# Fitting a minibinder to a helix-turn-helix domain

An arginine on one of the target's strands faces a row of acidic side chains on the binder. It belongs to a helix-turn-helix domain protein from Planctomycetota, and its partner here is a 72-residue minibinder.

Target sequence: MWYTTTQTAQRIGIDRKTLMRYLKEGRIKGYRIGGRTKFMEGDIHEYLEGNRINNGYPSCNNKEKRSGISTKRIRQAV

Starting binder: SREEKEAWDRMFDIVFAIEDELDAAEAAGIPPEESPAVVAKIRKLKPILRPEHIDFLRRNGMDEIIRLADAL

That arginine is target Arg36, and the binder's first helix meets it with Glu19, Leu22, Asp23 and Glu26. The same helix lays Phe12 and Phe16 against a target helix carrying Arg16, Lys17 and Met20. The binder's third helix reaches target Met20, Leu23 and Lys24, and the turn into its fourth runs along target Gly35 to Thr37.

Every structure here is modelled, and every verdict on binding is a prediction drawn from such a model, not a measurement. Each step mutates the incumbent, the best binder so far.

## The edges of the site

What happens when R59E changes an arginine that only grazes target Arg32, and E64L replaces a glutamate that rests on target Gly35 and bonds to its backbone? Predicted affinity rises, and both mutations enter the incumbent. Glu59 still only grazes Arg32, while Leu64 keeps the Gly35 contacts and also leans on target Arg36. Leucine plausibly suits the hydrocarbon stem of that arginine, though this step cannot divide the credit.

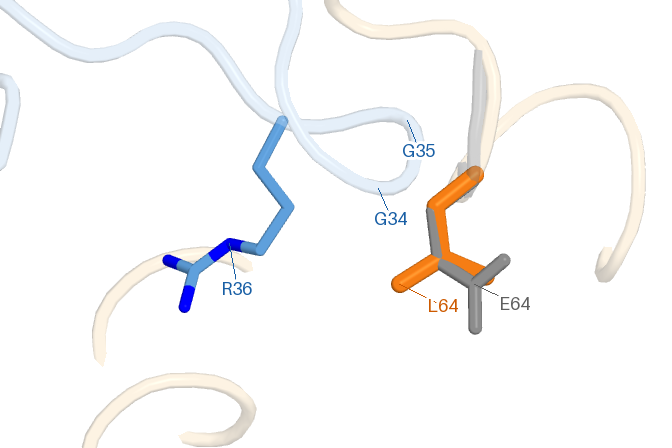
E64L beside target Gly34, Gly35 and Arg36, with the old side chain gray, the new one orange and target residues blue. The close-ups each come from a single predicted structure, whose polar contacts are dashed; the text follows the consensus of the predictions, so the two can differ.

Binder Glu26 forms salt bridges with target Arg36 and Lys38, and Phe56 lies against target Met20 and Lys24. How do E26S and F56Y fare? They lower predicted affinity and are dropped. Ser26 has no lasting contact, Tyr56 stays on Lys24 but trades packing on Met20 for a hydrogen bond to its backbone, and binder Asn60 leaves target Leu23. Lost charge pairing or lost nonpolar contact could be responsible.

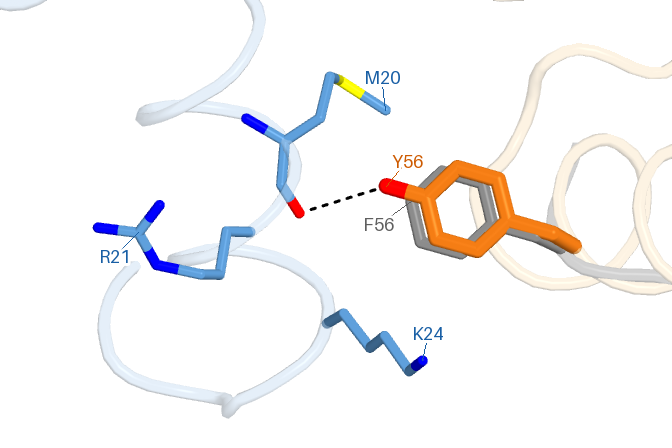
F56Y with target Met20, Arg21 and Lys24.

What if the same phenylalanine, on target Met20 and Lys24, changes alone through F56W? Predicted affinity rises, so Trp56 is carried forward. It touches Met20 but not Lys24, and binder Asn60 again leaves target Leu23. Meanwhile binder Phe16, Asp20 and Asp23 gain hydrogen bonds to target Arg16, Thr6 and Thr4, respectively. The larger ring may help by adjusting how the whole binder sits.

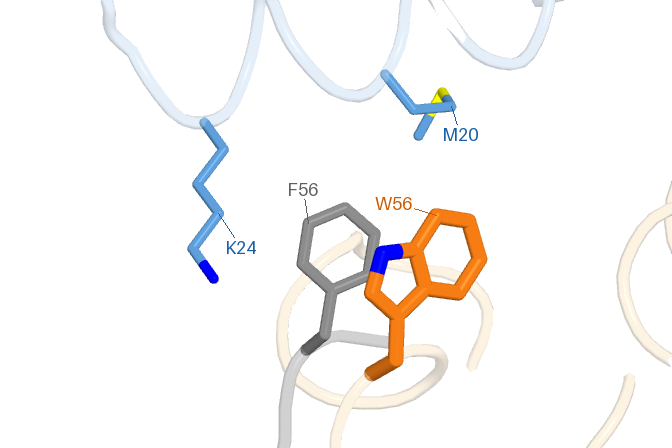
F56W with target Met20 and Lys24.

## The first helix and the loop

Binder Leu22 rests on target Arg36, while Asp23 pairs with that arginine and hydrogen-bonds to target Thr4. Where do L22T and D23A lead? Predicted affinity falls sharply, and the variant cannot be placed reliably on the target. There are no new contacts to read, but removing nonpolar cover and a negative charge together probably leaves Arg36 poorly matched.

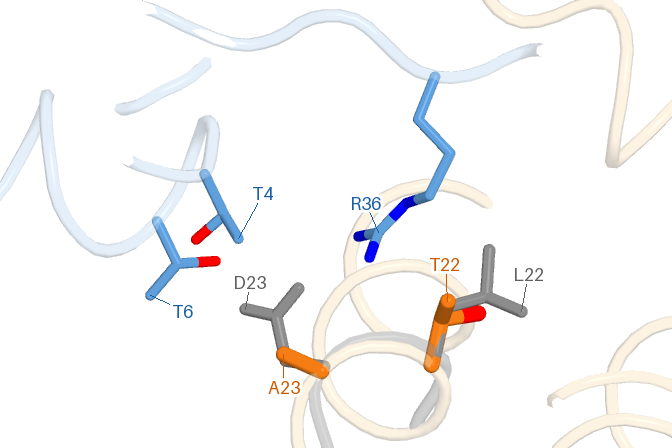
D23A and L22T laid onto the earlier design's pose, with target Thr4, Thr6 and Arg36.

What do N60I and G61D do, given that binder Asn60 touches target Met20 and Thr37, and Gly61 makes backbone hydrogen bonds with target Arg36 and Thr37? They bring a steep fall in predicted affinity, with no dependable binding arrangement. Glycine permits turns and close approaches that other residues resist, so its loss is a likely cause, although Ile60 may contribute.

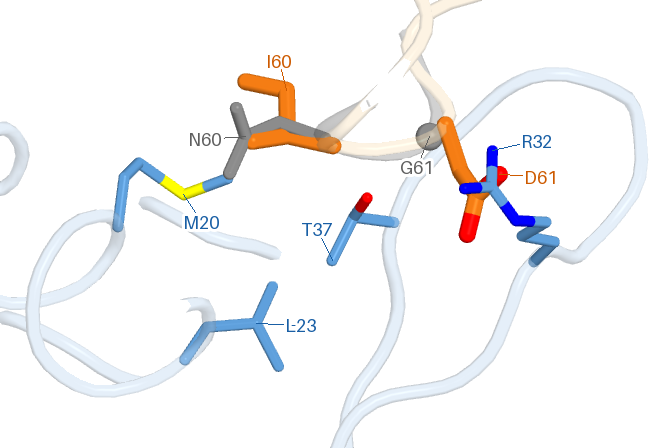
G61D and N60I superimposed on the earlier design's pose, with target Met20, Leu23, Arg32 and Thr37.

Binder Arg2 has no regular partner, whereas Phe16 spreads across target Arg16, Lys17 and Met20. What follows from R2E with F16G? Predicted affinity falls a long way. Glu2 stays unengaged, and Gly16 retains only a backbone hydrogen bond to Arg16. Binder Trp8 and Phe12 find new packing, but Trp56 leaves Met20 and salt bridges to target Lys17 and Lys38 disappear. The missing ring is the likelier cause, especially as glycine also tends to loosen helices.

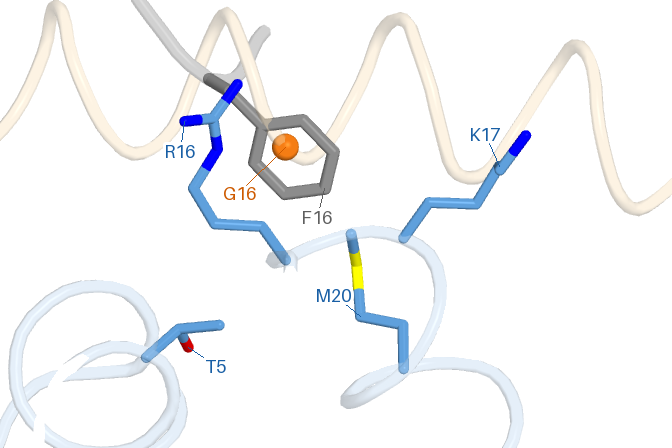
F16G with target Thr5, Arg16, Lys17 and Met20.

Suppose E26R reverses the charge facing target Arg36 and Lys38, while G61F replaces the glycine bonded to target Arg36 and Thr37: what then? Expected affinity falls heavily, and no trustworthy pose emerges. Repulsion between positive charges and crowding at the loop are both reasonable explanations.

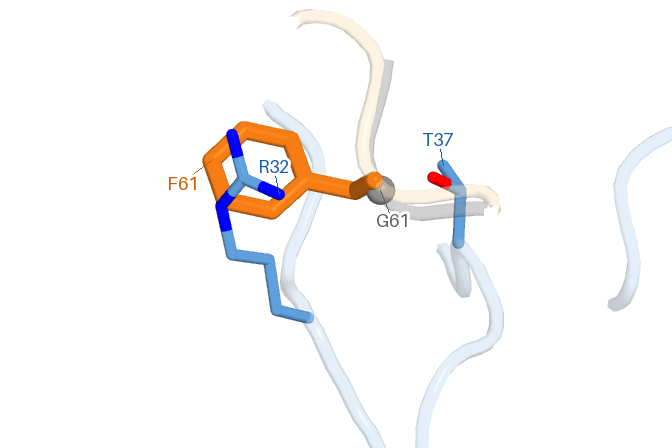
G61F laid onto the earlier design's pose, with target Arg32 and Thr37.

Binder Glu19 holds target Arg36 through a salt bridge and a backbone hydrogen bond, and Arg58 has a backbone hydrogen bond with target Arg32. How does the design respond to E19V and R58I? The fall in predicted affinity is large. Ile58 keeps its bond, but Val19 merely brushes the target, and hydrogen bonds from binder Asp20, Asp23 and Glu59 are lost. Short, uncharged valine probably cannot sustain the polar network around Arg36.

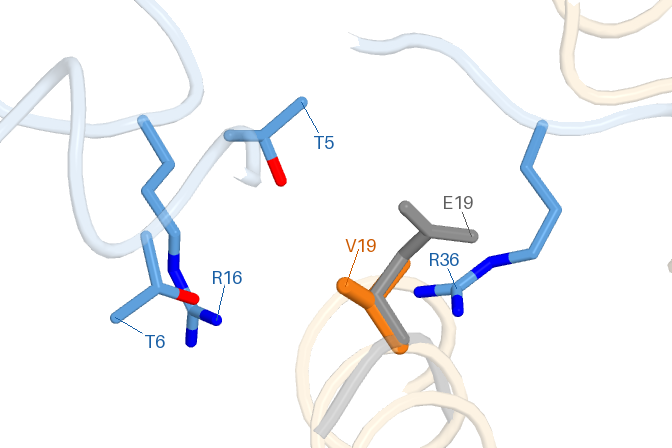
E19V with target Thr5, Thr6, Arg16 and Arg36, the old binder laid onto the new pose.

What comes of F12G, at a ring resting on target Lys17, together with E26D, at the acid bridging target Arg36 and Lys38? Predicted affinity falls. Gly12 has no lasting contact, Asp26 pairs only with Arg36, and binder Gly61 loses a hydrogen bond to target Thr37. Aspartate seems too short to serve both positive residues, but the absent ring could matter as much.

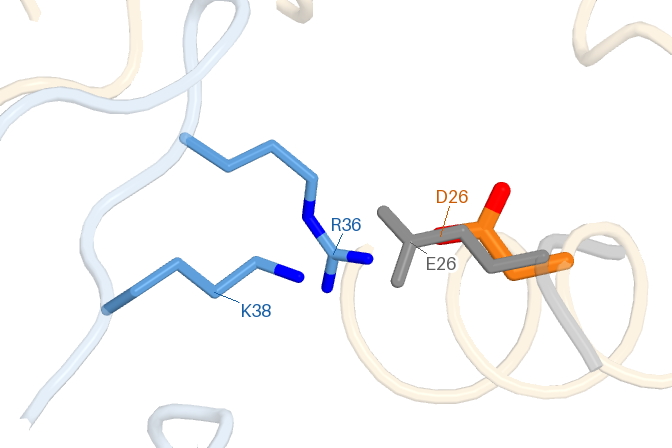
E26D with target Arg36 and Lys38.

Binder Asp23 links target Thr4 and Arg36, and Leu64 covers target Gly35 and Arg36. Which way do D23N and L64E move the prediction? Computed affinity falls markedly. Glu64 gains a salt bridge to Arg36, yet Asn23 hardly meets the target, binder Glu19 loses its bonds to Arg36, and Glu26 releases target Lys38. An acid added elsewhere apparently does not make up for one removed from the first helix.

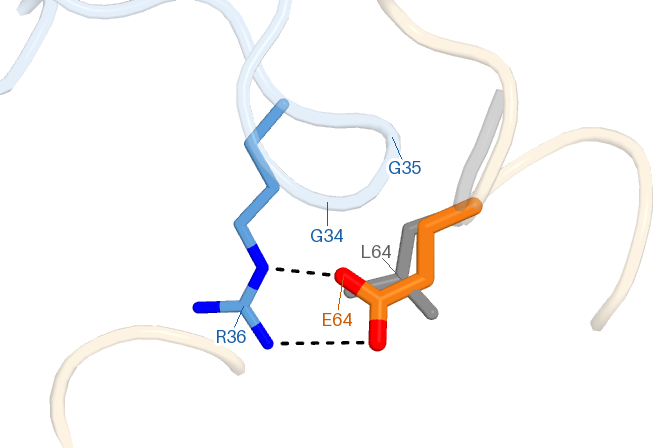
L64E with target Gly34, Gly35 and Arg36.

## Nonpolar contacts along positive side chains

How about F16W, at the ring spanning target Arg16, Lys17 and Met20, with E21A, at a glutamate lacking steady target contact? Predicted affinity is essentially unchanged, and the incumbent stays. Trp16 reproduces the old contacts and Ala21 adds none, suggesting that phenylalanine already covers the useful surface.

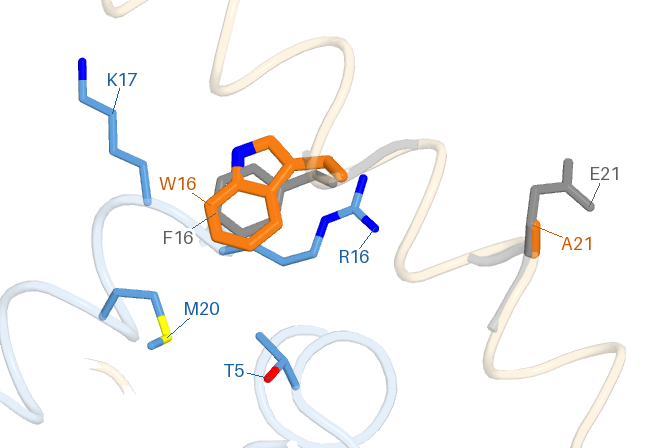
F16W and E21A with target Thr5, Arg16, Lys17 and Met20.

Binder Phe12 lies along target Lys17, and Leu22 along target Arg36. What is the effect of F12L and L22A? Modelled affinity falls. Both replacements keep their partners, and binder Glu26 even adds packing on Arg36, so the contacts do not explain the decline. Smaller side chains may simply bury less surface.

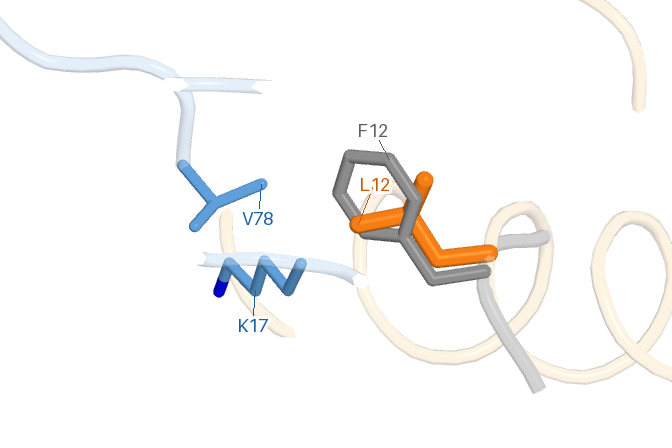
F12L with target Lys17 and Val78.

What does L64E do alone, restoring glutamate where leucine touches target Gly35 and Arg36? It lowers predicted affinity, so Leu64 remains. Glu64 preserves the Gly35 contacts but no longer lies against Arg36. This isolates a benefit of leucine, probably from nonpolar packing: a nearby arginine does not make every position a good home for an acid.

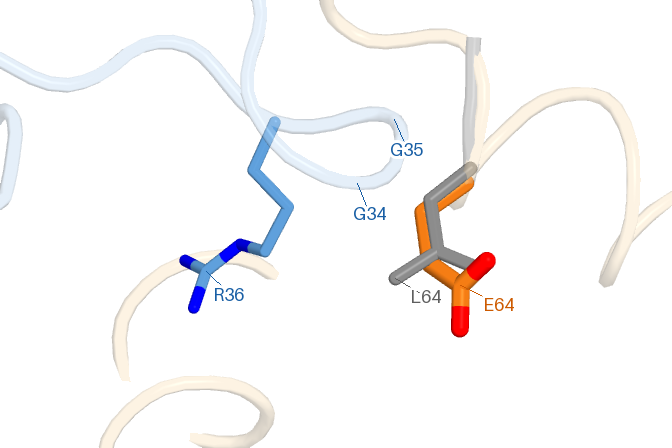
L64E beside target Gly34, Gly35 and Arg36.

## Around target Arg36 and the Met20 patch

Binder Leu22 sits on target Arg36, while Asn60 touches target Met20 and has a backbone hydrogen bond with target Thr37. What do L22E and N60M bring? Predicted affinity rises, and the incumbent takes both. Glu22 keeps the packing and adds a salt bridge to Arg36, while Met60 retains the old contacts and extends to target Leu23 and Lys24. These gains seem to outweigh the loss of binder Glu19's salt bridge and of hydrogen bonds to target Thr4 and Thr6.

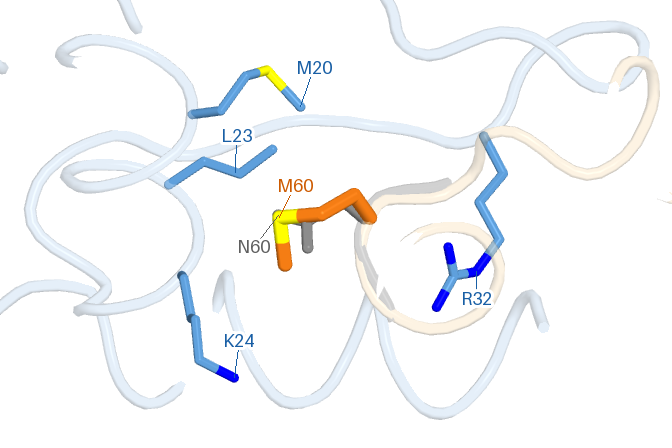
N60M with target Met20, Leu23, Lys24 and Arg32, the old binder laid onto the new pose.

With binder Glu26 paired to target Arg36 and Lys38, and Met62 against target Met20, how do E26Q and M62I turn out? There is a fall in predicted affinity. Gln26 disengages and Ile62 only skims the surface. Binder Glu19 regains its bridge to Arg36 but loses its hydrogen bond to target Thr5. The missing charge or isoleucine's shorter reach could each account for the result.

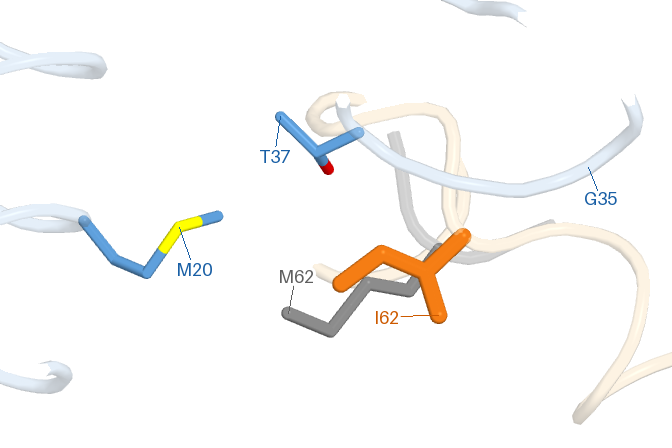
M62I with target Met20, Gly35 and Thr37.

What if M60N alone puts asparagine back where methionine spans target Met20, Leu23 and Lys24? Predicted affinity falls steeply. Asn60 keeps Met20 and the backbone bond with target Thr37, but reaches neither Leu23 nor Lys24. Methionine therefore matters in its own right, most likely by covering this largely nonpolar patch.

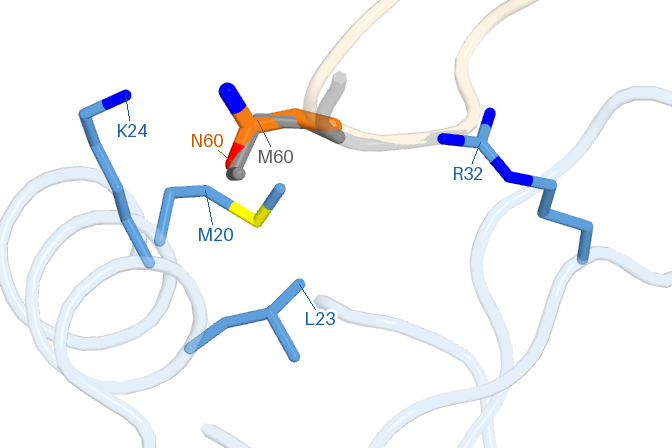
M60N with target Met20, Leu23, Lys24 and Arg32.

Binder Glu22 pairs with target Arg36, and Met60 covers target Met20, Leu23 and Lys24. Where do E22Q and M60W leave the design? Its predicted affinity falls below the incumbent's. Gln22 exchanges the salt bridge for a hydrogen bond, and Trp60 gains target Ile74 but gives up Met20. Some polar contacts return along the first helix, while binder Glu59 loses a salt bridge to target Lys24. The rigid ring may fit less well than methionine, though the lost charge clouds that reading.

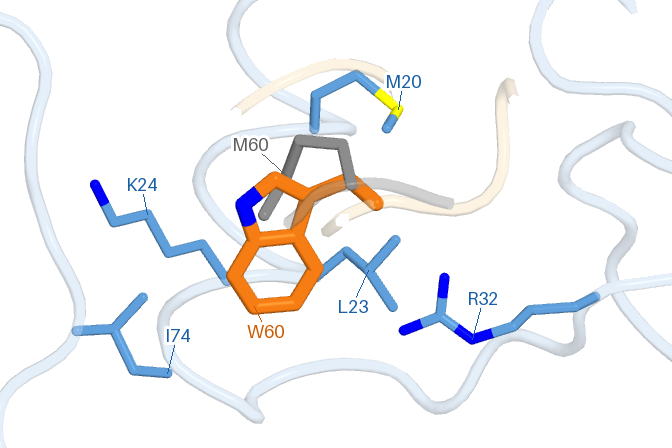
M60W with target Met20, Leu23, Lys24, Arg32 and Ile74.

What results from M60D, on that same patch, and G61Q, at the glycine bonded to target Thr37? Expected affinity falls drastically, and the binder's placement becomes uncertain. A short, charged side chain probably suits the patch poorly, and glutamine may disturb the loop.

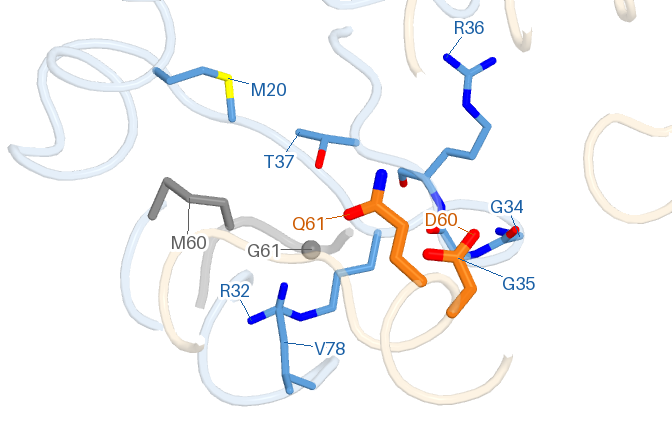
M60D and G61Q laid onto the earlier design's pose, near target Met20, Arg32, Gly35, Arg36 and Thr37.

## The whole interface

The best design is the incumbent formed by L22E and N60M, which also carries F56W, R59E and E64L. Its predicted affinity is far above that of the starting binder, and its interface is modelled with confidence.

Final binder: SREEKEAWDRMFDIVFAIEDEEDAAEAAGIPPEESPAVVAKIRKLKPILRPEHIDWLREMGMDLIIRLADAL

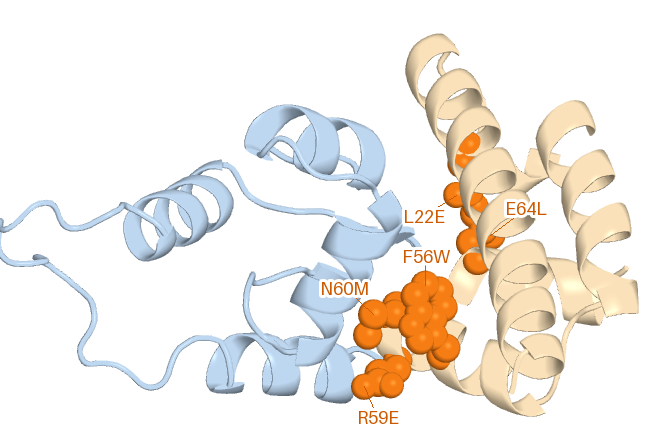
The final complex, with the target pale blue, the binder pale orange and side chains that differ from the start as orange spheres.

Around target Arg36 and Lys38, the predictions favor an acidic face on the binder's first helix: Glu19, Asp23 and a full-length glutamate at 26. Binder Glu22 fits there too, although all of these positions change only alongside others, so their separate worth is uncertain. At binder position 64, beside target Gly35, leucine is preferred to another acid.

Against the target helix bearing Met20, the predictions favor substantial nonpolar side chains: phenylalanine or tryptophan at binder position 16, tryptophan at 56 and especially methionine at 60, probably supported by Phe12 and Met62. Binder Glu59 is carried along with no separate evidence of benefit.

The predictions also favor keeping binder Gly61, which lies close to the target's strand. Every variant replacing it loses a reliable pose, though each has a second mutation. They likewise argue against neutralizing the acids that face Arg36, stripping the first helix of its contacting rings, or placing a short polar residue at binder position 60.